# Designing a minibinder for Peptidase E

The target is Peptidase E from Actinomycetota, possibly a single domain of it: MRRKTPQIVALGGGGFSMERERSLLDDYVLSLTEAARPRVCFLPTASGDADHYVVRFYRRFSPTCEASHVSLFRRDQGTSGVEDDLASHLLAQDLIYVGGGNVVSMLGAWHAYGLDDILRKAWRRGVVMCGPSAGSLCWFDEALSAFHGAPRSVRGLGLLPYSNCVHYNAEPDRRAEYHRFVRDSMLSGFAVEDGVALHFRRTRLARVVSARPDGRAYRVERCGRSVQETSLEVAFLGAASEPPGASTSEPSELALARAGGASRRQRRRSTLAGGARAAARRGAATAAPLPA

The starting binder is: GYQKYIDRNQEMLKTGEFDYQEQKDRFEQFRSLREEELVENFSFLLDMIKKNKDNPKKYRTYSGLFSRAMIKFLKEQ

Backbone model:
């Protein structure tokens, strides 16, 4: 069997668990599986297996995917979703989706069940790994967690040899906090706003995508005794506003919107201009934003 | 008030024996008194339970989610 390139899509925030409407980020991640009906497994560990997140997951993914979940805190109740060999099940997936919440608690529970090693193996085999918030932080070597208020450094699974900070635009002090940690001791890394995702192939950042026209992500690096933050190029997934023939096709249009959730080529006619590195791709080549 | 229904759902979680018509009838009695998302979740779960009656693993998954959600709702009343 040919090995697929390991991939991680780290969402700063968003997806089905955080957005009321269908998420362009979820469509993007599903497109990476290259499967008509992908096998998708949800890990709600960070929320303590909160049932409303599990139900939202099934509502979003069960119509078009082979959906499952693993509830580590309810394994002895016969309603945990997956009862059999966890390793065999997780390794058979096309996509493993990790929910947000308390990243420290999640990593502890994963270690107790040996899931951390299973997830490393799944990633190496080319299962697409993704998630927002805690489900982003967990893939990195280090991460800034503020789940219970005060920010702290957390060691993740170490699949990506960087640090990570999520929800970057959600609180006024988040940027300053992340800069301080990177300056003092934390690895250089990536900061990601809500609605934005980092797409890694192996350990290399391949692309940054956004469900929001003004969404941003940053490379944050220690430079001597200071920190430099550099804006990353972001592709807006709603750029192509209207698919061809949209007025005449409903079921096909849903599938097309899901598969091509980003129109990444149009108005990016790549002309060199002084401030070109500041603006979202939208102003350069992309169509109007879609509804929220 | 609602302890009898809570006990019934707890029994269903233990045994895996989900009575579809009983649970649907209970949901319909509460339909007009609850939040929009909660109504949507119960409706979705009932649909999935019905669609998966010949798939034991999915049936138990969806019926378990329904029963736990109903227990939580009833305890909050």
């Amino acid at each position: 069997m040919r090995r697929k390139t390991p991939q991680i899509v780290a969402l700063g925030g968003g997806g089905f668990s955080m957005e009321r409407e269908r998420s362009l980020l979820d469509d993007y991640v599903l497109s990476l599986t290259e499967a008509a009906r992908p096998r998708v497994c949800f890990l709600p560990t960070a929320s303590g297996d909160a049932d409303h997140y599990v139900v939202r997951f099934y509502r979003r993914f069960s119509p078009t995917c082979e959906a499952s979940h693993v509830s580590l805190f309810r394994r002895d109740q016969g309603t945990s979703g997956v009862e059999d060999d966890l390793a065999s099940h997780l390794l058979a997936q096309d996509l493993i989706y990790v929910g947000g919440g308390n990243v420290v608690s999640m990593l502890g529970a994963w270690h107790a069940y040996g899931l951390d090693d299973i997830l490393r193996k799944a990633w190496r085999r080319g299962v697409v790994m993704c998630g927002p918030s805690a489900g982003s932080l967990c893939w990195f070597d280090e991460a800034l967690s503020a789940f219970h208020g005060a920010p702290r450094s957390v060691r993740g699974l170490g699949l990506l040899p960087y640090s990570n900070c999520v929800h970057y635009n959600a609180e006024p002090d988040r940027r300053a906090e992340y800069h301080r940690f990177v300056r003092d001791s934390m690895l250089s890394g990536f900061a990601v706003e809500d609605g934005v995702a980092l797409h890694f192939r192996r350990t290399r950042l391949a692309r940054v995508v956004s469900a929001r026209p003004d969404g941003r992500a940053y490379r944050v690096e220690r430079c001597g005794r200071s920190v430099q933050e550099t804006s990353l190029e972001v592709a807006f997934l709603g750029a192509a506003s209207e698919p061809p023939g949209a007025s005449t096709s409903e079921p096909s249009e849903l599938a097309l919107a899901r598969a091509g959730g980003a129109s990444r080529r149009q108005r990016r006619r790549s002309t060199l201009a002084g401030g070109a590195r500041a603006a979202a791709r939208r102003g350069a080549a992309t169509a109007a934003p879609l509804p929220a | 008030g609602y302890q009898k229904y809570i006990d019934r759902n707890q029994e269903m979680l233990k045994t895996g024996e989900f009575d579809y018509q009983e649970q649907k009838d209970r949901f319909e009695q509460f339909r007009s008194l609850r939040e929009e998302e909660l109504v949507e979740n119960f409706s979705f779960l009932l649909d999935m339970i019905k669609k998966n009656k010949d798939n034991p693993k999915k049936y138990r998954t969806y019926s378990g989610l329904f029963s736990r959600a109903m227990i939580k709702f009833l305890k909050e009343q």

All structures and effects on binding here are computed estimates, and none has been tested experimentally.

## Mutant 1

The binder's Phe44 goes to Tyr and Lys58 to Glu. Phe44 lies against target Tyr58 and Arg59, while Lys58 forms a salt bridge with target Glu66.

Following these substitutions, the complex shows greatly impaired predicted binding and cannot be modeled reliably. The added hydroxyl may fit poorly, or the new acid may repel Glu66. The starting design remains the incumbent.

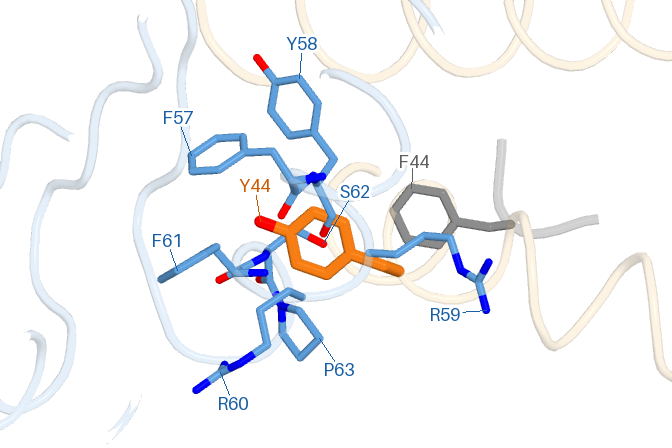
Phe44 to Tyr, overlaid on the earlier pose near target Tyr58 and Arg59, with the old side chain gray, the new one orange and the target blue. Throughout, dashed lines are the polar contacts of just the one model drawn; the discussion ignores those that don't recur across predictions.

## Mutant 2

Leu13 goes to Met, Glu40 to Lys and Lys57 to Tyr. Leu13 grazes target Gln77, and Glu40 and Lys57 pair with target Arg59 and Asp84, respectively.

Our model estimates that these substitutions sharply diminish binding, and it finds no dependable placement. Both salt bridges lose their binder partner, but the cause cannot be singled out.

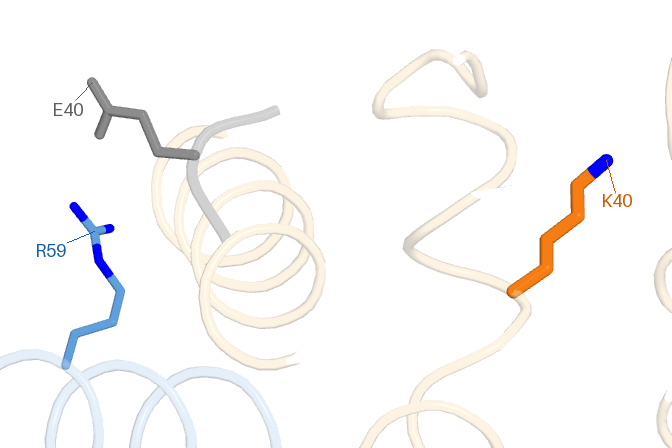
Glu40 to Lys, overlaid on the earlier pose beside target Arg59.

## Mutant 3

The binder is changed by Leu45 to Gln, at a helix 3 position resting on target Val55.

What follows for predicted binding is severe impairment, with no trustworthy pose. A polar amide is probably a poor partner for valine's hydrocarbon side chain.

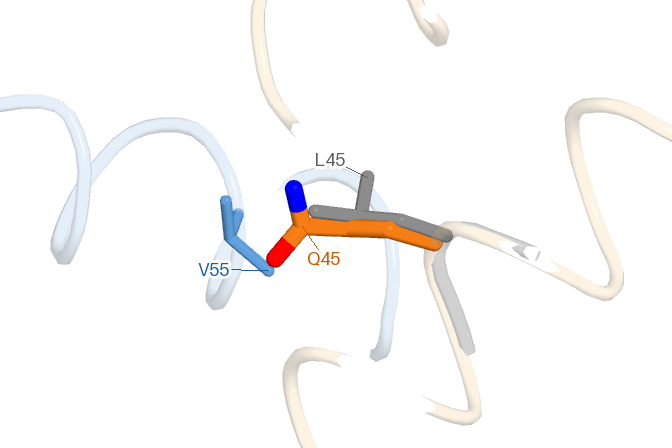
Leu45 to Gln, overlaid on the earlier pose beside target Val55.

## Mutant 4

Glu17 goes to Lys and Lys57 to Leu. Glu17 sits in a loop with no lasting target contact, and Lys57 pairs with target Asp84.

Following these substitutions, the complex shows improved predicted binding, making this the incumbent. Leu57 settles against target Gly81, while Lys17 makes no lasting contact. The Asp84 salt bridge appears dispensable, though either substitution could explain the gain.

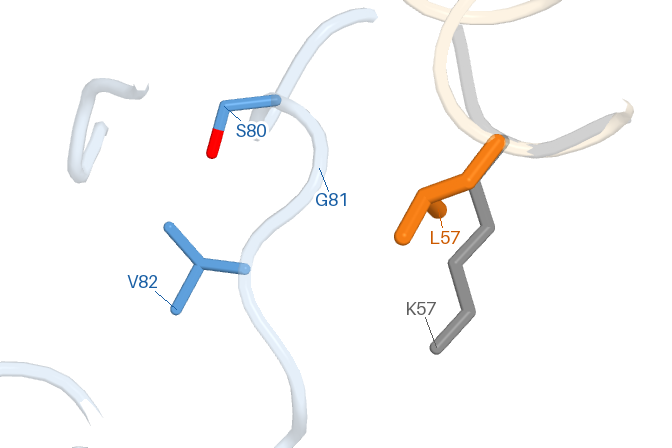
Lys57 to Leu near target Ser80, Gly81 and Val82, with the old binder overlaid on the new pose.

## Mutant 5

Glu35, a loop residue with no persistent target contact, goes to Ser.

Our model estimates that this boosts binding, so Ser35 is carried forward. It makes no persistent contact either, leaving the gain unexplained.

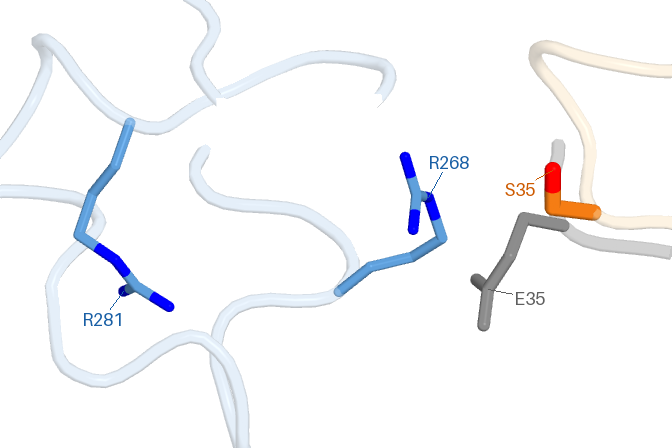
Glu35 to Ser, shown with target Arg268 and Arg281.

## Mutant 6

The binder is changed by Leu13 to Ala in helix 1, where the leucine brushes target Gln77.

What follows for predicted binding is impairment. Alanine loses that touch, but it was so light that weaker packing within the binder may also contribute.

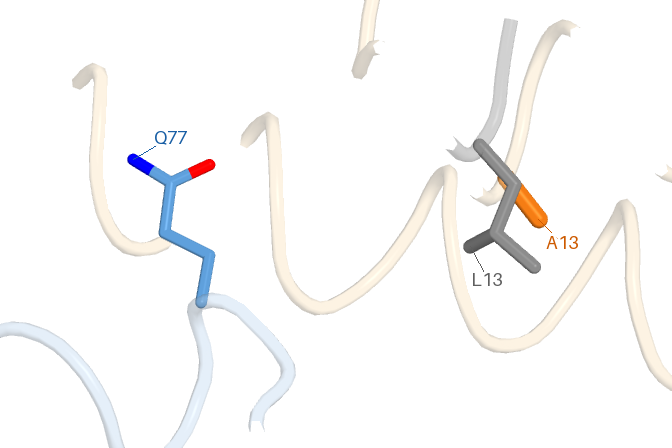
Leu13 to Ala near target Gln77.

## Mutant 7

Asp47 goes to Glu, Tyr62 to Phe and Ala69 to Leu. Only Tyr62 has a steady contact, with target Tyr58.

Following these substitutions, the complex shows essentially unchanged predicted binding, and the incumbent stays. Phe62 keeps the ring contact, Leu69 reaches target Asp51, and Glu47 engages nothing. The Tyr62 hydroxyl seems unnecessary, although opposing effects could be cancelling.

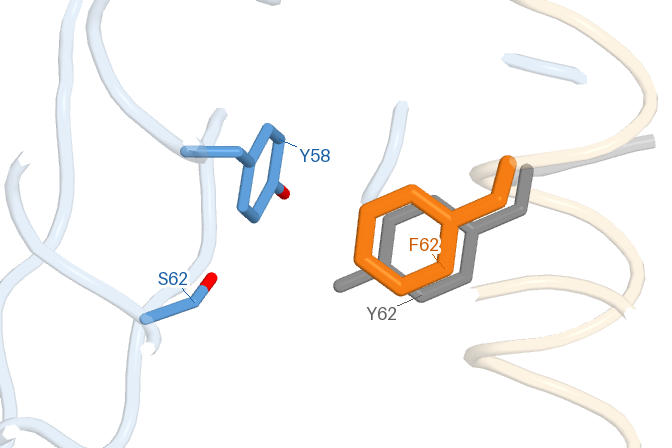
Tyr62 to Phe beside target Tyr58 and Ser62.

## Mutant 8

Leu38 goes to Ser, Lys50 to Glu and Ala69 to Leu. None of the old residues consistently touches the target.

Our model estimates that these substitutions boost binding, and all three join the incumbent. Only Leu69 gains contacts, lying against target Asp51 and His52. Its bulk plausibly extends the interface, but Mutant 7 also had it without a net gain, so Ser38 and Glu50 may matter.

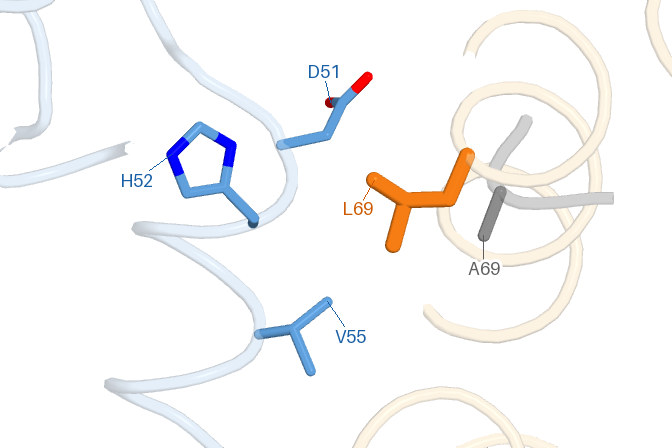
Ala69 to Leu beside target Asp51, His52 and Val55.

## Mutant 9

The binder is changed by Leu45 to Pro, again at the contact with target Val55.

What follows for predicted binding is impairment. Pro45 still meets Val55 and binder Glu40 gains packing against target Arg59, but binder Asn41 loses its Val55 contact and its hydrogen bond to Arg59. Proline cannot donate a backbone hydrogen bond and probably distorts the preceding helical turn.

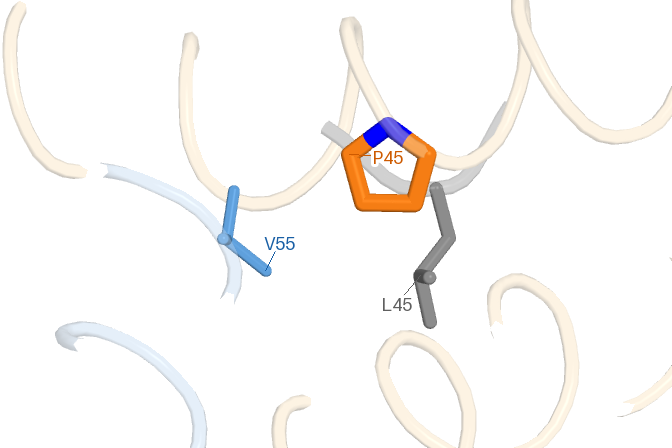
Leu45 to Pro beside target Val55.

## Mutant 10

Met48 goes to Ile and Leu65 to Gln. Met48 skims target Ser62, while Leu65 nestles among target Asp51, Val54, Val55 and Tyr58.

Following these substitutions, the complex shows greatly impaired predicted binding. Ile48 loses contact, and Gln65 retains only Val54. An amide in this largely nonpolar patch is the likelier cause, though it is not tested alone.

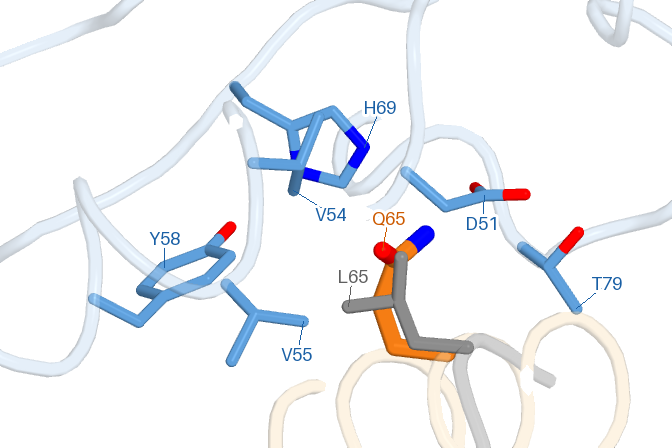
Leu65 to Gln among target Asp51, Val54, Val55 and Tyr58.

## Mutant 11

Leu45 goes to Tyr, Tyr62 to Phe and Arg68 to Lys. The first two touch target Val55 and Tyr58, respectively. Arg68 bridges to target Asp51 and Asp76 while lying against the similarly charged Arg74.

Our model estimates that these substitutions diminish binding. Tyr45 keeps Val55 and hydrogen bonds to its backbone, and Phe62 keeps Tyr58, but Lys68 holds only Asp51. Binder Thr61 also loses Tyr58, and Leu65 loses Asp51 and Val55. The bulkier Tyr45 or the narrower charged tip of Lys68 may unsettle helix 4.

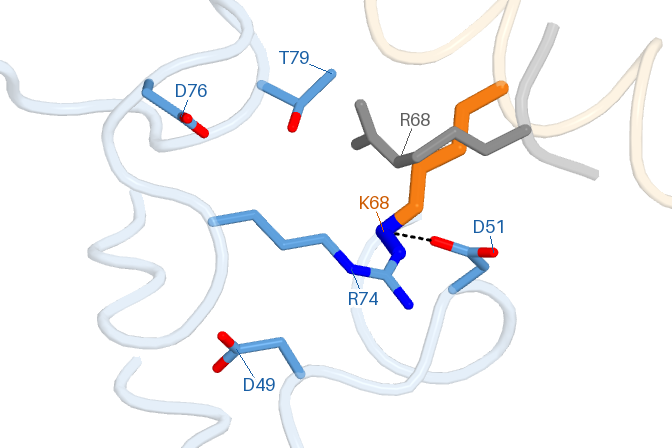
Arg68 to Lys near target Asp51, Arg74 and Asp76.

## Mutant 12

The binder is changed by Glu40 to Arg, reversing the charge that pairs with target Arg59.

What follows for predicted binding is no net effect, so Glu40 stays. Arg40 lies against Arg59 despite their like charges, and binder Glu37 picks up the salt bridge, which probably compensates.

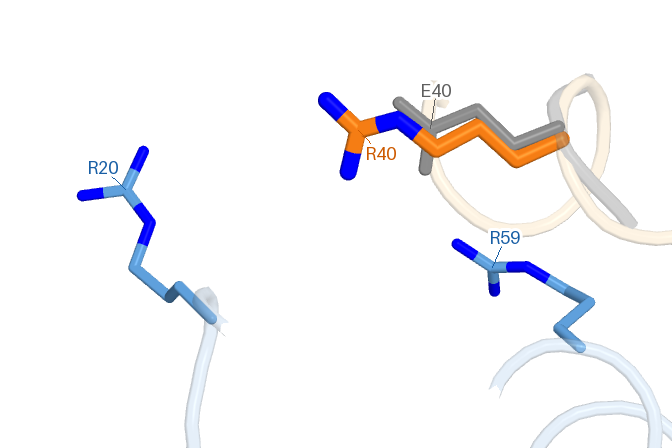
Glu40 to Arg, shown with target Arg20 and Arg59.

## Mutant 13

Arg68, which contacts target Asp51, Arg74 and Asp76, goes to Thr.

Following this substitution, the complex shows impaired predicted binding. Thr68 still touches Asp51 but forms no salt bridge, and binder Leu65 loses its Asp51 contact. Arginine's long reach and broad charged group likely let it span the two aspartates.

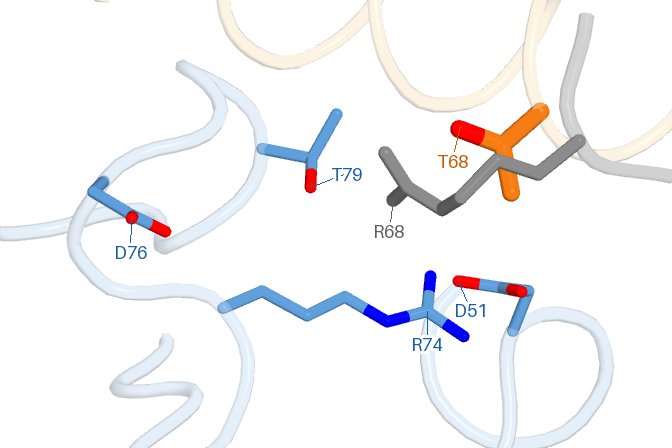
Arg68 to Thr near target Asp51, Arg74 and Asp76.

## Mutant 14

Glu36 goes to Ile, Met48 to Leu and Arg60 to Ala. Glu36 has no steady contact, Met48 grazes target Ser62, and Arg60 brushes target Gln77 and Gly78.

Our model estimates that these substitutions sharply diminish binding. Ile36 engages nothing, Leu48 skims target Tyr58 and Ser62, and Ala60 skims Gly78 and Thr79. Binder Leu69 gains Val55 while Thr61 loses Tyr58. These small shifts do not explain so large a drop.

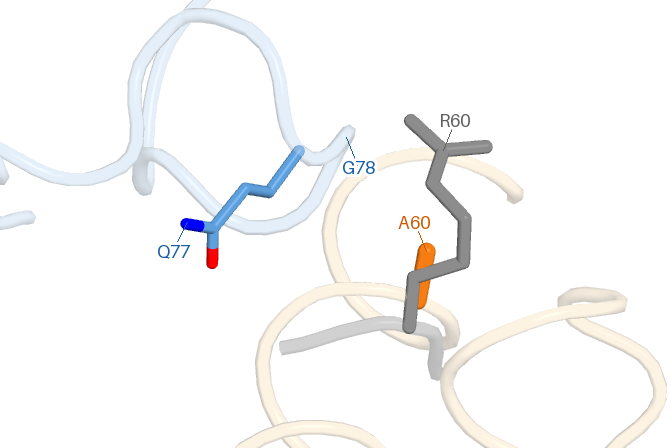
Arg60 to Ala near target Gln77 and Gly78.

## Mutant 15

The binder is changed by Leu45 to Ala, shortening the side chain that covers target Val55.

What follows for predicted binding is impairment. Ala45 no longer reaches the target, and new packing between binder Glu40 and target Arg59 does not make up for it. Taken with Gln, Pro and Tyr, this suggests the position needs leucine's combination of size, nonpolarity and helix compatibility.

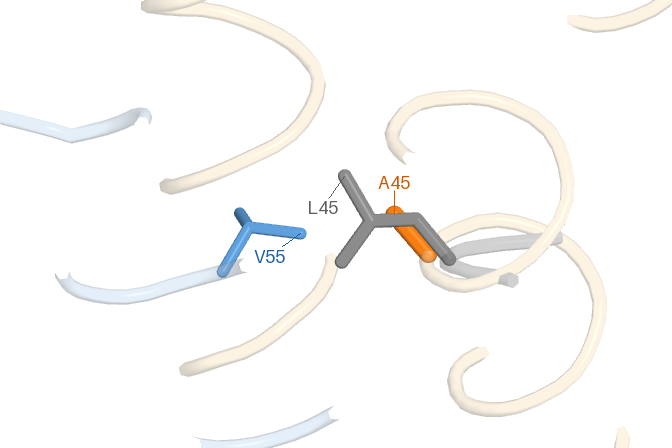
Leu45 to Ala beside target Val55.

## Mutant 16

Met48 goes to Arg and Arg68 to Tyr. Met48 lightly touches target Ser62, and Arg68 pairs with target Asp51 and Asp76.

Following these substitutions, the complex shows greatly impaired predicted binding. Arg48 has no lasting contact, and Tyr68 lies against target Asp51, Arg74 and Thr79 without salt bridges. Packing probably cannot replace the charge pairing, though Arg48 may share the blame.

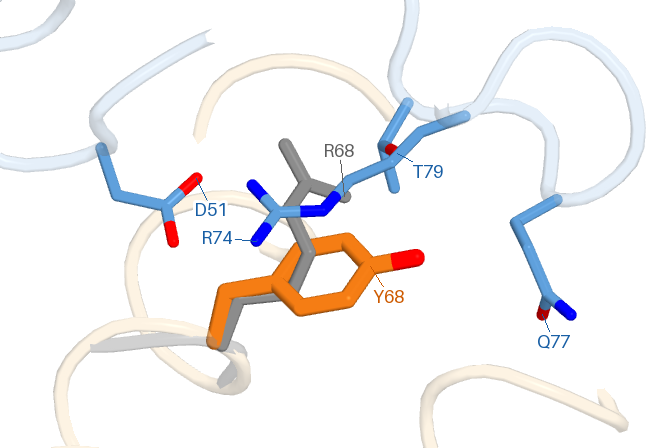
Arg68 to Tyr near target Asp51, Arg74 and Thr79, with the old binder overlaid on the new pose.

## What the target wants from a binder

The best design is Mutant 8, which carries Glu17 to Lys, Glu35 to Ser, Leu38 to Ser, Lys50 to Glu, Lys57 to Leu and Ala69 to Leu. It is predicted to bind far better than the start, with a confidently modeled interface.

Its sequence is: GYQKYIDRNQEMLKTGKFDYQEQKDRFEQFRSLRSEESVENFSFLLDMIEKNKDNPLKYRTYSGLFSRLMIKFLKEQ

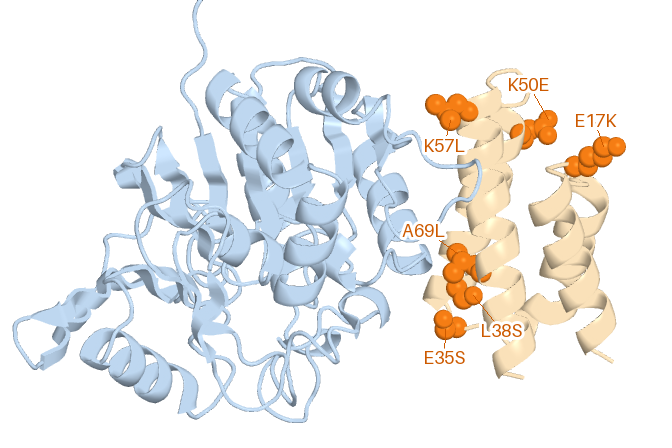
The final complex, with the target pale blue, the binder pale orange and side chains that differ from the start as orange spheres.

The predictions favor a nonpolar center on binder helices 3 and 4, covering target Val54, Val55 and Tyr58. That means leucines at 45 and 65, Phe44 and Thr61, and an aromatic ring at 62. Leu69 extends this surface toward target Asp51 and His52.

Around that center, they favor Arg68 spanning target Asp51 and Asp76, Asn41 hydrogen bonding to target Arg59, and an acid within reach of target Arg56 and Arg59. Glu37 and Glu40 fill that role, though position 40 tolerates arginine.

They disfavor polar residues at 45 and probably 65, proline or alanine at 45, and replacing Arg68. Light contacts also deserve care: shrinking Leu13 weakens predicted binding, and every mutant altering Met48 fares much worse, although always alongside other substitutions.